# Side-chain requirements of a minibinder against a (2Fe-2S)-binding protein

The target is a (2Fe-2S)-binding protein from a Gracilibacteria bacterium.

Target sequence: MTQLRIENNKGELIKEVPIDVGRVLLSQLESHDIEIPNACRTGMCAACMCKIVSGSEHVIKNLRGEPAFPLGEDEVMTCIAGVKETDETIVLQTLYE

Starting minibinder, 91 residues: SRLARRYRELAARAREYQRRELRRSGYSPEYLAEAVANYVAMLRTFGRFAGVSEAEIERLVRELLAAADSPQNADRLFDAHERITDRIFDQ

Predicted starting complex, target first:
Amino acid sequence: MTQLRIENNKGELIKEVPIDVGRVLLSQLESHDIEIPNACRTGMCAACMCKIVSGSEHVIKNLRGEPAFPLGEDEVMTCIAGVKETDETIVLQTLYE
Amino acid sequence: SRLARRYRELAARAREYQRRELRRSGYSPEYLAEAVANYVAMLRTFGRFAGVSEAEIERLVRELLAAADSPQNADRLFDAHERITDRIFDQ
Repeated sequence: MTQLRIENNKGELIKEVPIDVGRVLLSQLESHDIEIPNACRTGMCAACMCKIVSGSEHVIKNLRGEPAFPLGEDEVMTCIAGVKETDETIVLQTLYE
Repeated sequence: SRLARRYRELAARAREYQRRELRRSGYSPEYLAEAVANYVAMLRTFGRFAGVSEAEIERLVRELLAAADSPQNADRLFDAHERITDRIFDQ
């Protein structure tokens, strides 16, 4: 089963959860009790930013909106991004903890 | 966690880009309104994470709104957000 792996900013595992291609990343993480700071939920702020450690080619950075400023290739705003169906585990890191 | 350093770096990057885009838009009222809403939301979120009381957060929100109350003052939004952020996280 394909997994979304969430690590803290030190690379330590927080949780692995099943990929849900129908929801933005922030909502998926919240449904599994993973708390990511958030504010605007529209792509204007950086509060929900995470680093993509692997699987970036399977991340849709604009599922529910456009980032309001350019992002690096390994950056994702979880409030507007989603994931494609894939056989590979996608690994994200939080930026704050 | 040290939220302050990461947030201030990301916020500074966002402010630099969004200031240029606001100017390029001709100080669009629609862009300004969206930016104001965004920076108010950022202030509330990170004020809470920094342990600022709700009463003080509300006062700081009013300060931010007062700075950017017209297109003529639009650049003040970004300067005010920087000052308020620095007060929250340097203290």

Nothing here is measured: all structures and effects on binding are computed predictions.

## Helices 1 and 2 against the target loops

The first mutant carries A14→Q + Y17→T + Q18→G + E34→R. In the starting design, the initial baseline, A14 and Y17 of helix 1 rest on target F69, with Y17 also covering target A68 and P70. Binder Q18 hydrogen-bonds to the backbone of target M44, which E34 of helix 2 also touches. The modelled complex appears less stable than the baseline. No reliable pose emerges, so the loss of aromatic packing at position 17 is only one possible cause.

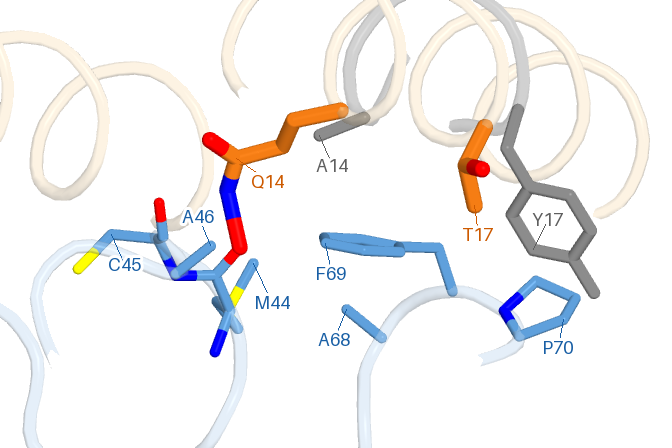
Y17→T and A14→Q are shown near target A68, F69 and P70, with old side chains in gray, new ones in orange and target residues in blue. The close-ups each come from a single predicted structure, whose polar contacts are dashed; only those that persist from model to model count as bonds in the text.

Q18→I + A41→Y replaces the glutamine bonded to target M44 and a helix 2 alanine lying against target A39. The binder is predicted to attach less firmly. Its placement is uncertain, but an isoleucine side chain cannot hydrogen-bond, and tyrosine may be too large for the space alanine fills.

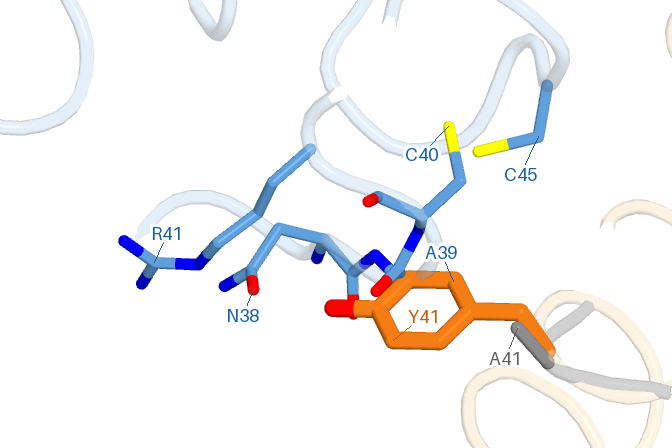
A41→Y is laid onto the baseline pose beside target A39, C40 and C45.

Y17→V + T45→D alters the ring over target A68, F69 and P70, along with a helix 2 threonine bonded to the backbone of target N38. For this variant, the interface is expected to bind worse. The new contacts cannot be assigned. Valine offers less surface than tyrosine, and aspartate is costly to bury, so either could contribute.

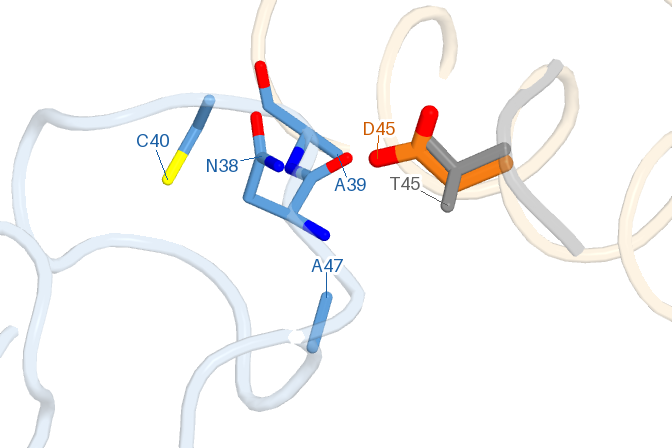
T45→D is superimposed on the baseline pose near target N38, A39 and A47.

In L10→G + T45→S, the same threonine changes together with a helix 1 leucine that contacts target A46 and M49. The computed complex appears less stable than the baseline and has no well-defined arrangement. Serine keeps a hydroxyl, whereas glycine removes a hydrophobic side chain and tends to loosen helices, making position 10 the likelier, though unproven, cause.

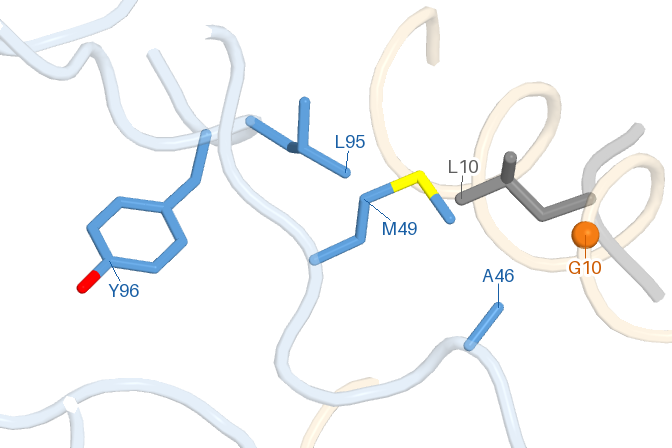
L10→G is shown with target A46, M49, L95 and Y96.

R6→Q + R13→K + E34→H + T45→D spans both helices. Binder R6 grazes target L95, R13 forms a salt bridge with target E75, E34 lies on target M44, and T45 bonds to target N38. The binder is expected to attach less firmly, and no dependable pose results. The recurrence of aspartate at position 45 suggests that charge is unwelcome there, although the other substitutions cannot be excluded.

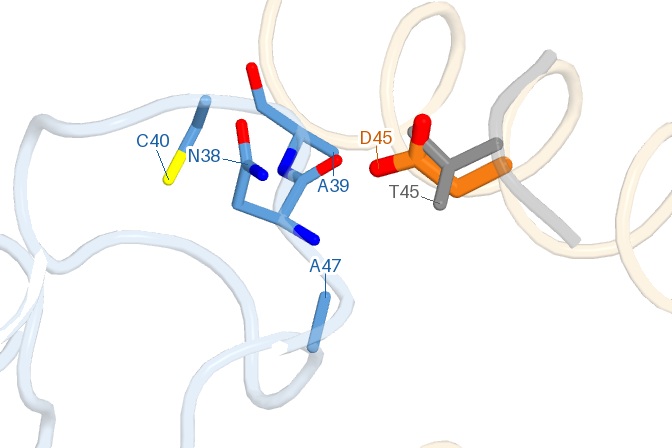
T45→D is overlaid on the baseline pose among target N38, A39, C40 and A47.

Y17→K + N38→R replaces the tyrosine on the target's F69 loop and the binder's own N38, a helix 2 residue that nestles against target M44 and C45 and bonds to their backbone. The interface is predicted to bind worse. The geometry is unresolved, but long, flexible cations plausibly substitute poorly for a flat ring and a compact amide.

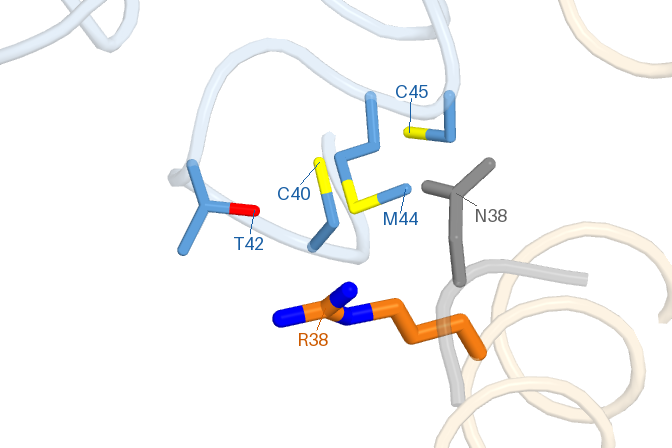
Binder N38→R is shown beside target C40, T42, M44 and C45.

Y17→H + N38→S changes the same binder residues, which face the target's F69 and M44 loops. The modelled complex appears about as stable as the baseline, which is retained. H17 lies on target F69 and P70 and bonds to the backbone of target A68. S38 keeps the packing and bond with target M44 but not C45, and binder L10 loses target A46. A ring and a small polar group apparently preserve much of what lysine and arginine do not.

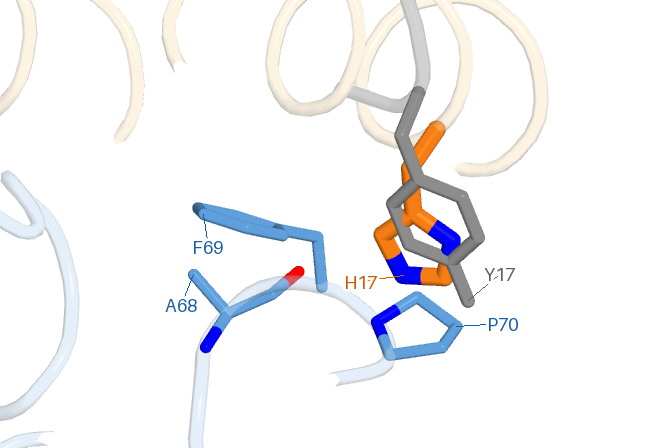
Y17→H is shown against target A68, F69 and P70.

## The surface around target Y96 and C45

S1→D + R6→K changes the binder's first residue, which has no persistent target contact, and the arginine that brushes target L95. The binder is predicted to attach with about equal firmness, and neither substitution is kept. K6 settles against target L95 while D1 stays free, suggesting some tolerance at this edge.

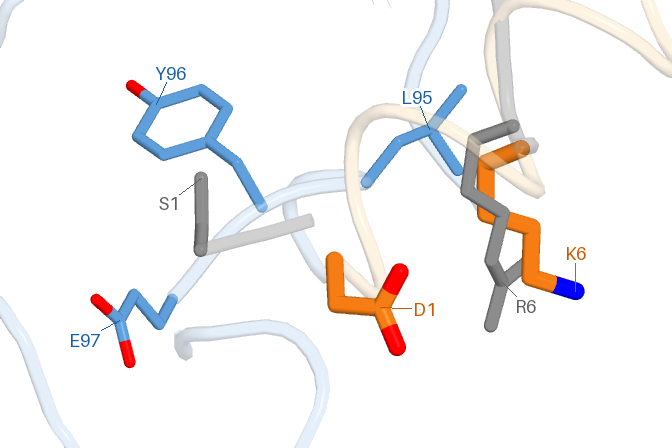
R6→K and S1→D are shown with target L95, Y96 and E97.

In L3→A + L22→I + E34→R + F46→I, the outgoing L3 touches target Y96, E34 touches target M44, and F46 of helix 2 touches target A47. L22 of helix 1 has no lasting target partner. The interface is predicted to bind far better, and this mutant becomes the baseline.

A3 still meets target Y96, R34 only skims target M44, and neither isoleucine holds a contact. Elsewhere, binder Y7 now lies against target C45 and Y96 and bonds to the C45 backbone. Binder L10, Q18 and A41 lose their links to target A46, M44 and A39, respectively. Smaller residues at positions 3 and 46 may make room for Y7, but no substitution is tested alone.

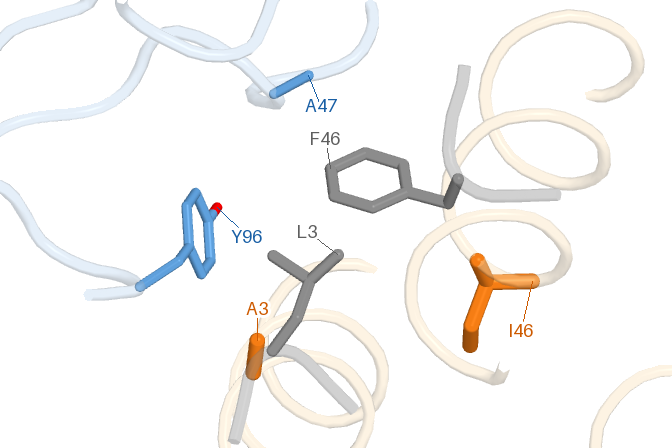
L3→A and F46→I are shown with target Y96 and A47.

T45→A + D79→R replaces a threonine that now only brushes target A39 and A47, and a helix 4 aspartate outside the interface. The computed complex appears more stable than the baseline, and both substitutions are carried forward. A45 sits on target C45, binder L10 regains target A46, and binder A41 reaches target M44. Binder R6 trades packing on target L95 for a backbone hydrogen bond, while binder N38 loses its bond to target C45. A methyl group may let helix 2 sit closer to this loop, though R79 could also contribute.

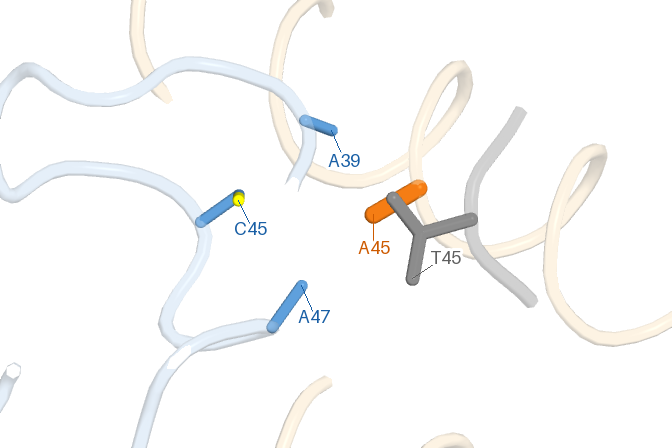
T45→A is shown among target A39, C45 and A47.

L10→A + Y17→H shortens the leucine now touching target A46, M49 and F69, and exchanges the ring on target F69 and P70. The binder is expected to attach far less firmly, and it cannot be placed with confidence. Since H17 is tolerated in an earlier background, the loss of hydrophobic bulk at position 10 is the more probable cause, consistent with the glycine mutant.

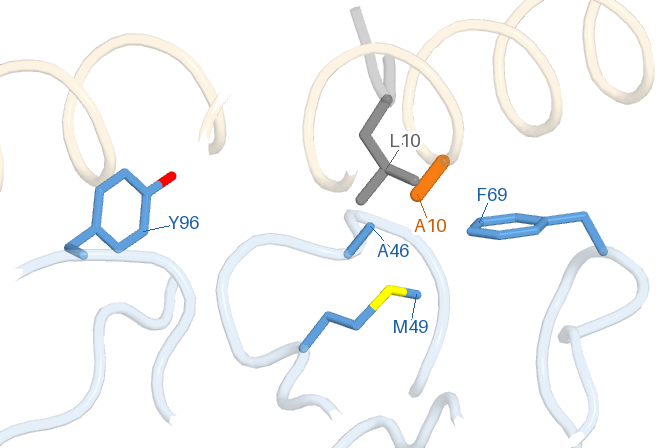
L10→A is shown with target A46, M49, F69 and Y96.

A3→M + Y17→I + A45→I + F49→Q reaches across the interface. Binder A3 contacts target Y96 and E97, Y17 covers target F69 and P70, A45 meets target C45, and F49 of helix 2 lies among target P37, A47 and Y96. The interface is predicted to bind far worse. Without a trustworthy pose, crowding at position 45 and the loss of either aromatic ring remain competing explanations.

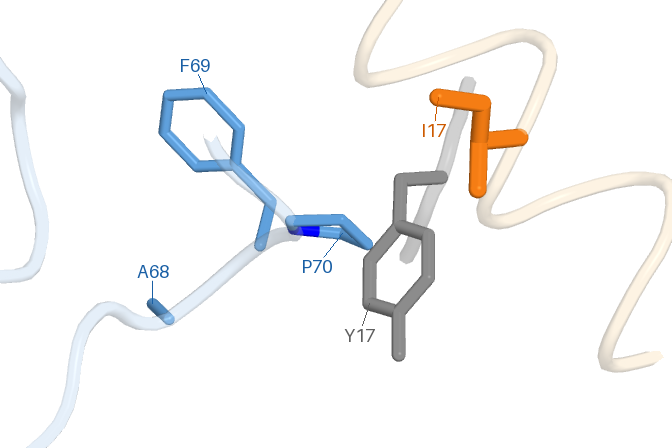
Y17→I is laid onto the baseline pose beside target A68, F69 and P70.

## Helix 3 and the rim of the interface

E54→P changes a helix 3 glutamate with no regular target contact. The modelled complex appears more stable than the baseline, and the proline is kept. P54 also stays clear of the target, while binder N38 shifts its packing from target M44 to A68 and binder A41 gains target C45. The contacts offer no direct explanation; a stiffer backbone or the removal of a negative charge might be responsible.

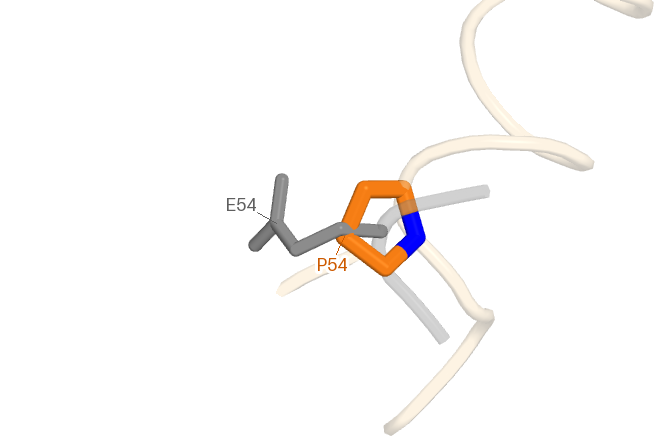
E54→P is shown with no target residue near enough to draw.

F49→Y adds a hydroxyl to the ring lying among target P37, A47 and Y96. The binder is predicted to attach less firmly. Y49 keeps target P37 and bonds to the backbone of target N38, but leaves target A47 and Y96, and binder L10 also loses Y96. The new hydrogen bond seems not to repay the lost nonpolar packing.

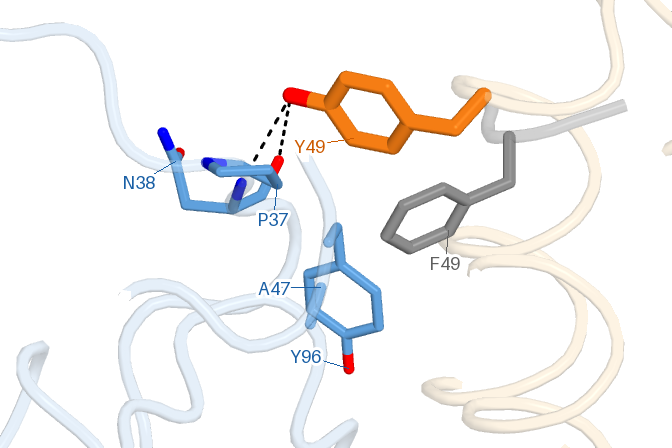
F49→Y is shown with target P37, N38, A47 and Y96.

R6→E reverses the charge of a helix 1 residue now resting on target Y96. For this variant, the interface is expected to bind far worse. E6 forms a salt bridge with target K51, binder L10 loses target Y96, and binder N38 moves from target A68 back to M44. The new ion pair may draw helix 1 away from its seat on Y96.

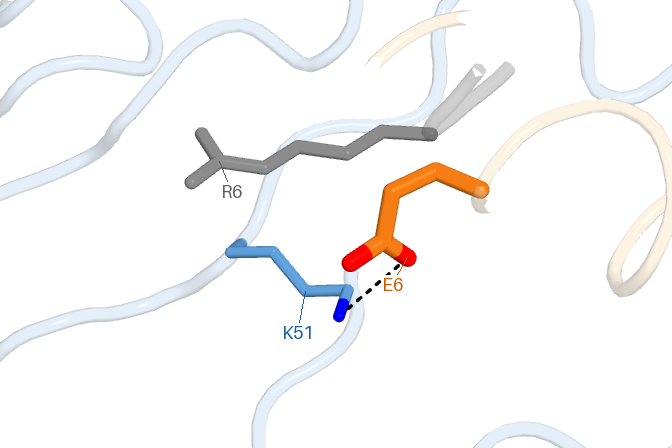
R6→E is shown near target K51, with the old binder laid onto the new pose.

R2→K + Y17→P + A41→V + F49→K involves both contact helices. R2 grazes target Y96, Y17 covers target F69 and P70, A41 meets target M44 and C45, and F49 contacts target P37, A47 and Y96. The computed complex appears far less stable than the baseline.

The binder shifts position. K2 holds no contact, P17 retains only target F69, V41 moves to target A39, and K49 pairs with target E97. Binder Y7, Q18 and N38 lose their bonds to the backbone of target C45, A68 and M44, respectively, although binder Q18, Y31 and R34 pick up contacts with M44. Proline probably distorts helix 1 and lysine may suit the nonpolar patch poorly, but their effects cannot be separated.

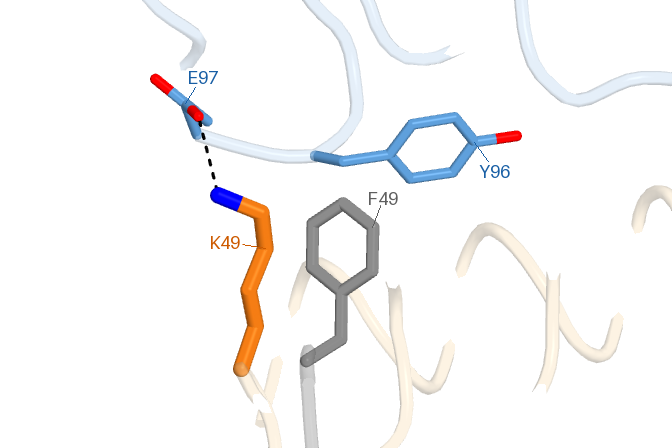
F49→K is shown with target Y96 and E97, the old binder being superimposed on the new pose.

Y31→F + R48→L lies within helix 2. Y31 has no settled target contact, while R48 bonds to the backbone of target N38 and leans on target A39. The binder is predicted to attach more firmly, making this mutant the baseline. L48 rests against target N38, and F31 remains free. Leucine may cover this loop at a lower cost in desolvation and flexibility than arginine, although a contribution from F31 is possible.

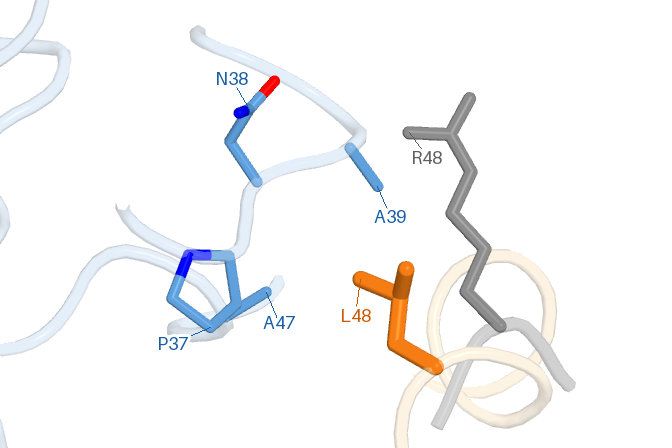
R48→L is shown beside target P37, N38, A39 and A47.

R6→Q neutralizes an arginine that, in this baseline, lies along target L95 and Y96 and bonds to the L95 backbone. The interface is predicted to bind much as before, and arginine stays. Q6 keeps only the contact with target Y96. Together with the lysine and glutamate mutants, this suggests that position 6 needs no positive charge but tolerates a negative one poorly.

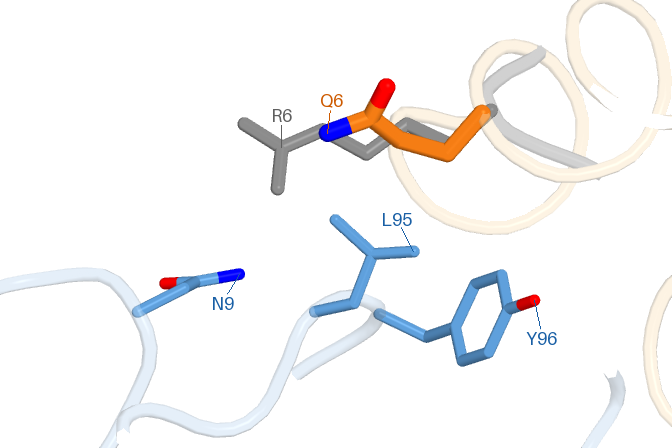
R6→Q is shown with target N9, L95 and Y96.

In Y7→D + A14→F + Q18→H + F49→R, the outgoing Y7 bonds to the backbone of target C45 and touches target Y96. A14 meets target F69, Q18 bonds to the backbone of target A68, and F49 rests on target A47 and Y96. The modelled complex appears far less stable than the baseline.

D7 hydrogen-bonds to target Y96, F14 and R49 keep their predecessors' partners, and H18 only skims target A68 and F69. Binder R6 gains a salt bridge with target E75, binder N38 trades its bond to target M44 for packing, and binder L10 and L48 lose target Y96 and N38, respectively. Replacing aromatic rings with charges around Y96 is a plausible cause, though no single substitution can be blamed.

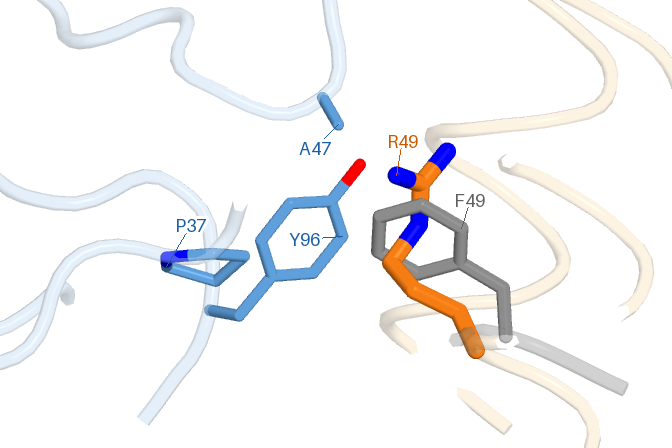
F49→R is shown with target P37, A47 and Y96.

## The interface as a whole

The best design carries L3→A + L22→I + Y31→F + E34→R + T45→A + F46→I + R48→L + E54→P + D79→R. It is predicted to bind far better than the starting design, with a confidently modelled interface.

Final sequence: SRAARRYRELAARAREYQRREIRRSGYSPEFLARAVANYVAMLRAIGLFAGVSPAEIERLVRELLAAADSPQNADRLFRAHERITDRIFDQ

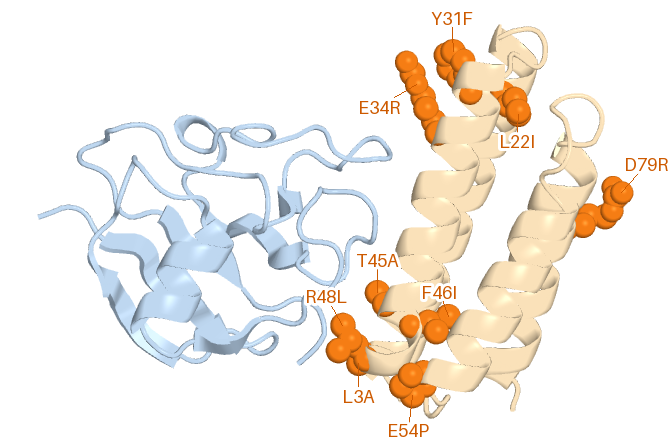
The final complex shows the target in pale blue and the binder in pale orange, with side chains that differ from the start as orange spheres.

On binder helix 1, the predictions favor a leucine at position 10 against target M49 and Y96, and a tyrosine at 7 that spans target Y96 and the C45 backbone. A ring at 17, supported by alanine at 14, covers target F69 and P70. Binder R13 pairs with target E75 and binder Q18 bonds to target A68, though neither is tested alone. Position 3 can be small, and position 6 accepts arginine, lysine or glutamine.

On helix 2, they favor a compact hydrogen-bonding residue at 38 for the backbone of target M44, and alanines at 41 and 45 that join binder M42 around target C45. Leucine suits position 48, and phenylalanine is preferred even to tyrosine at 49, facing target A47 and Y96. Outside the interface, proline is favored at 54.

The predictions argue against glutamate at binder position 6 and, on the weaker evidence of combined substitutions, against a shortened residue at 10, a nonaromatic one at 17, bulk at 38, 41 or 45, and charge at 7, 45 or 49. In these models, a new hydrogen bond or salt bridge does not compensate for giving up the packing around target Y96.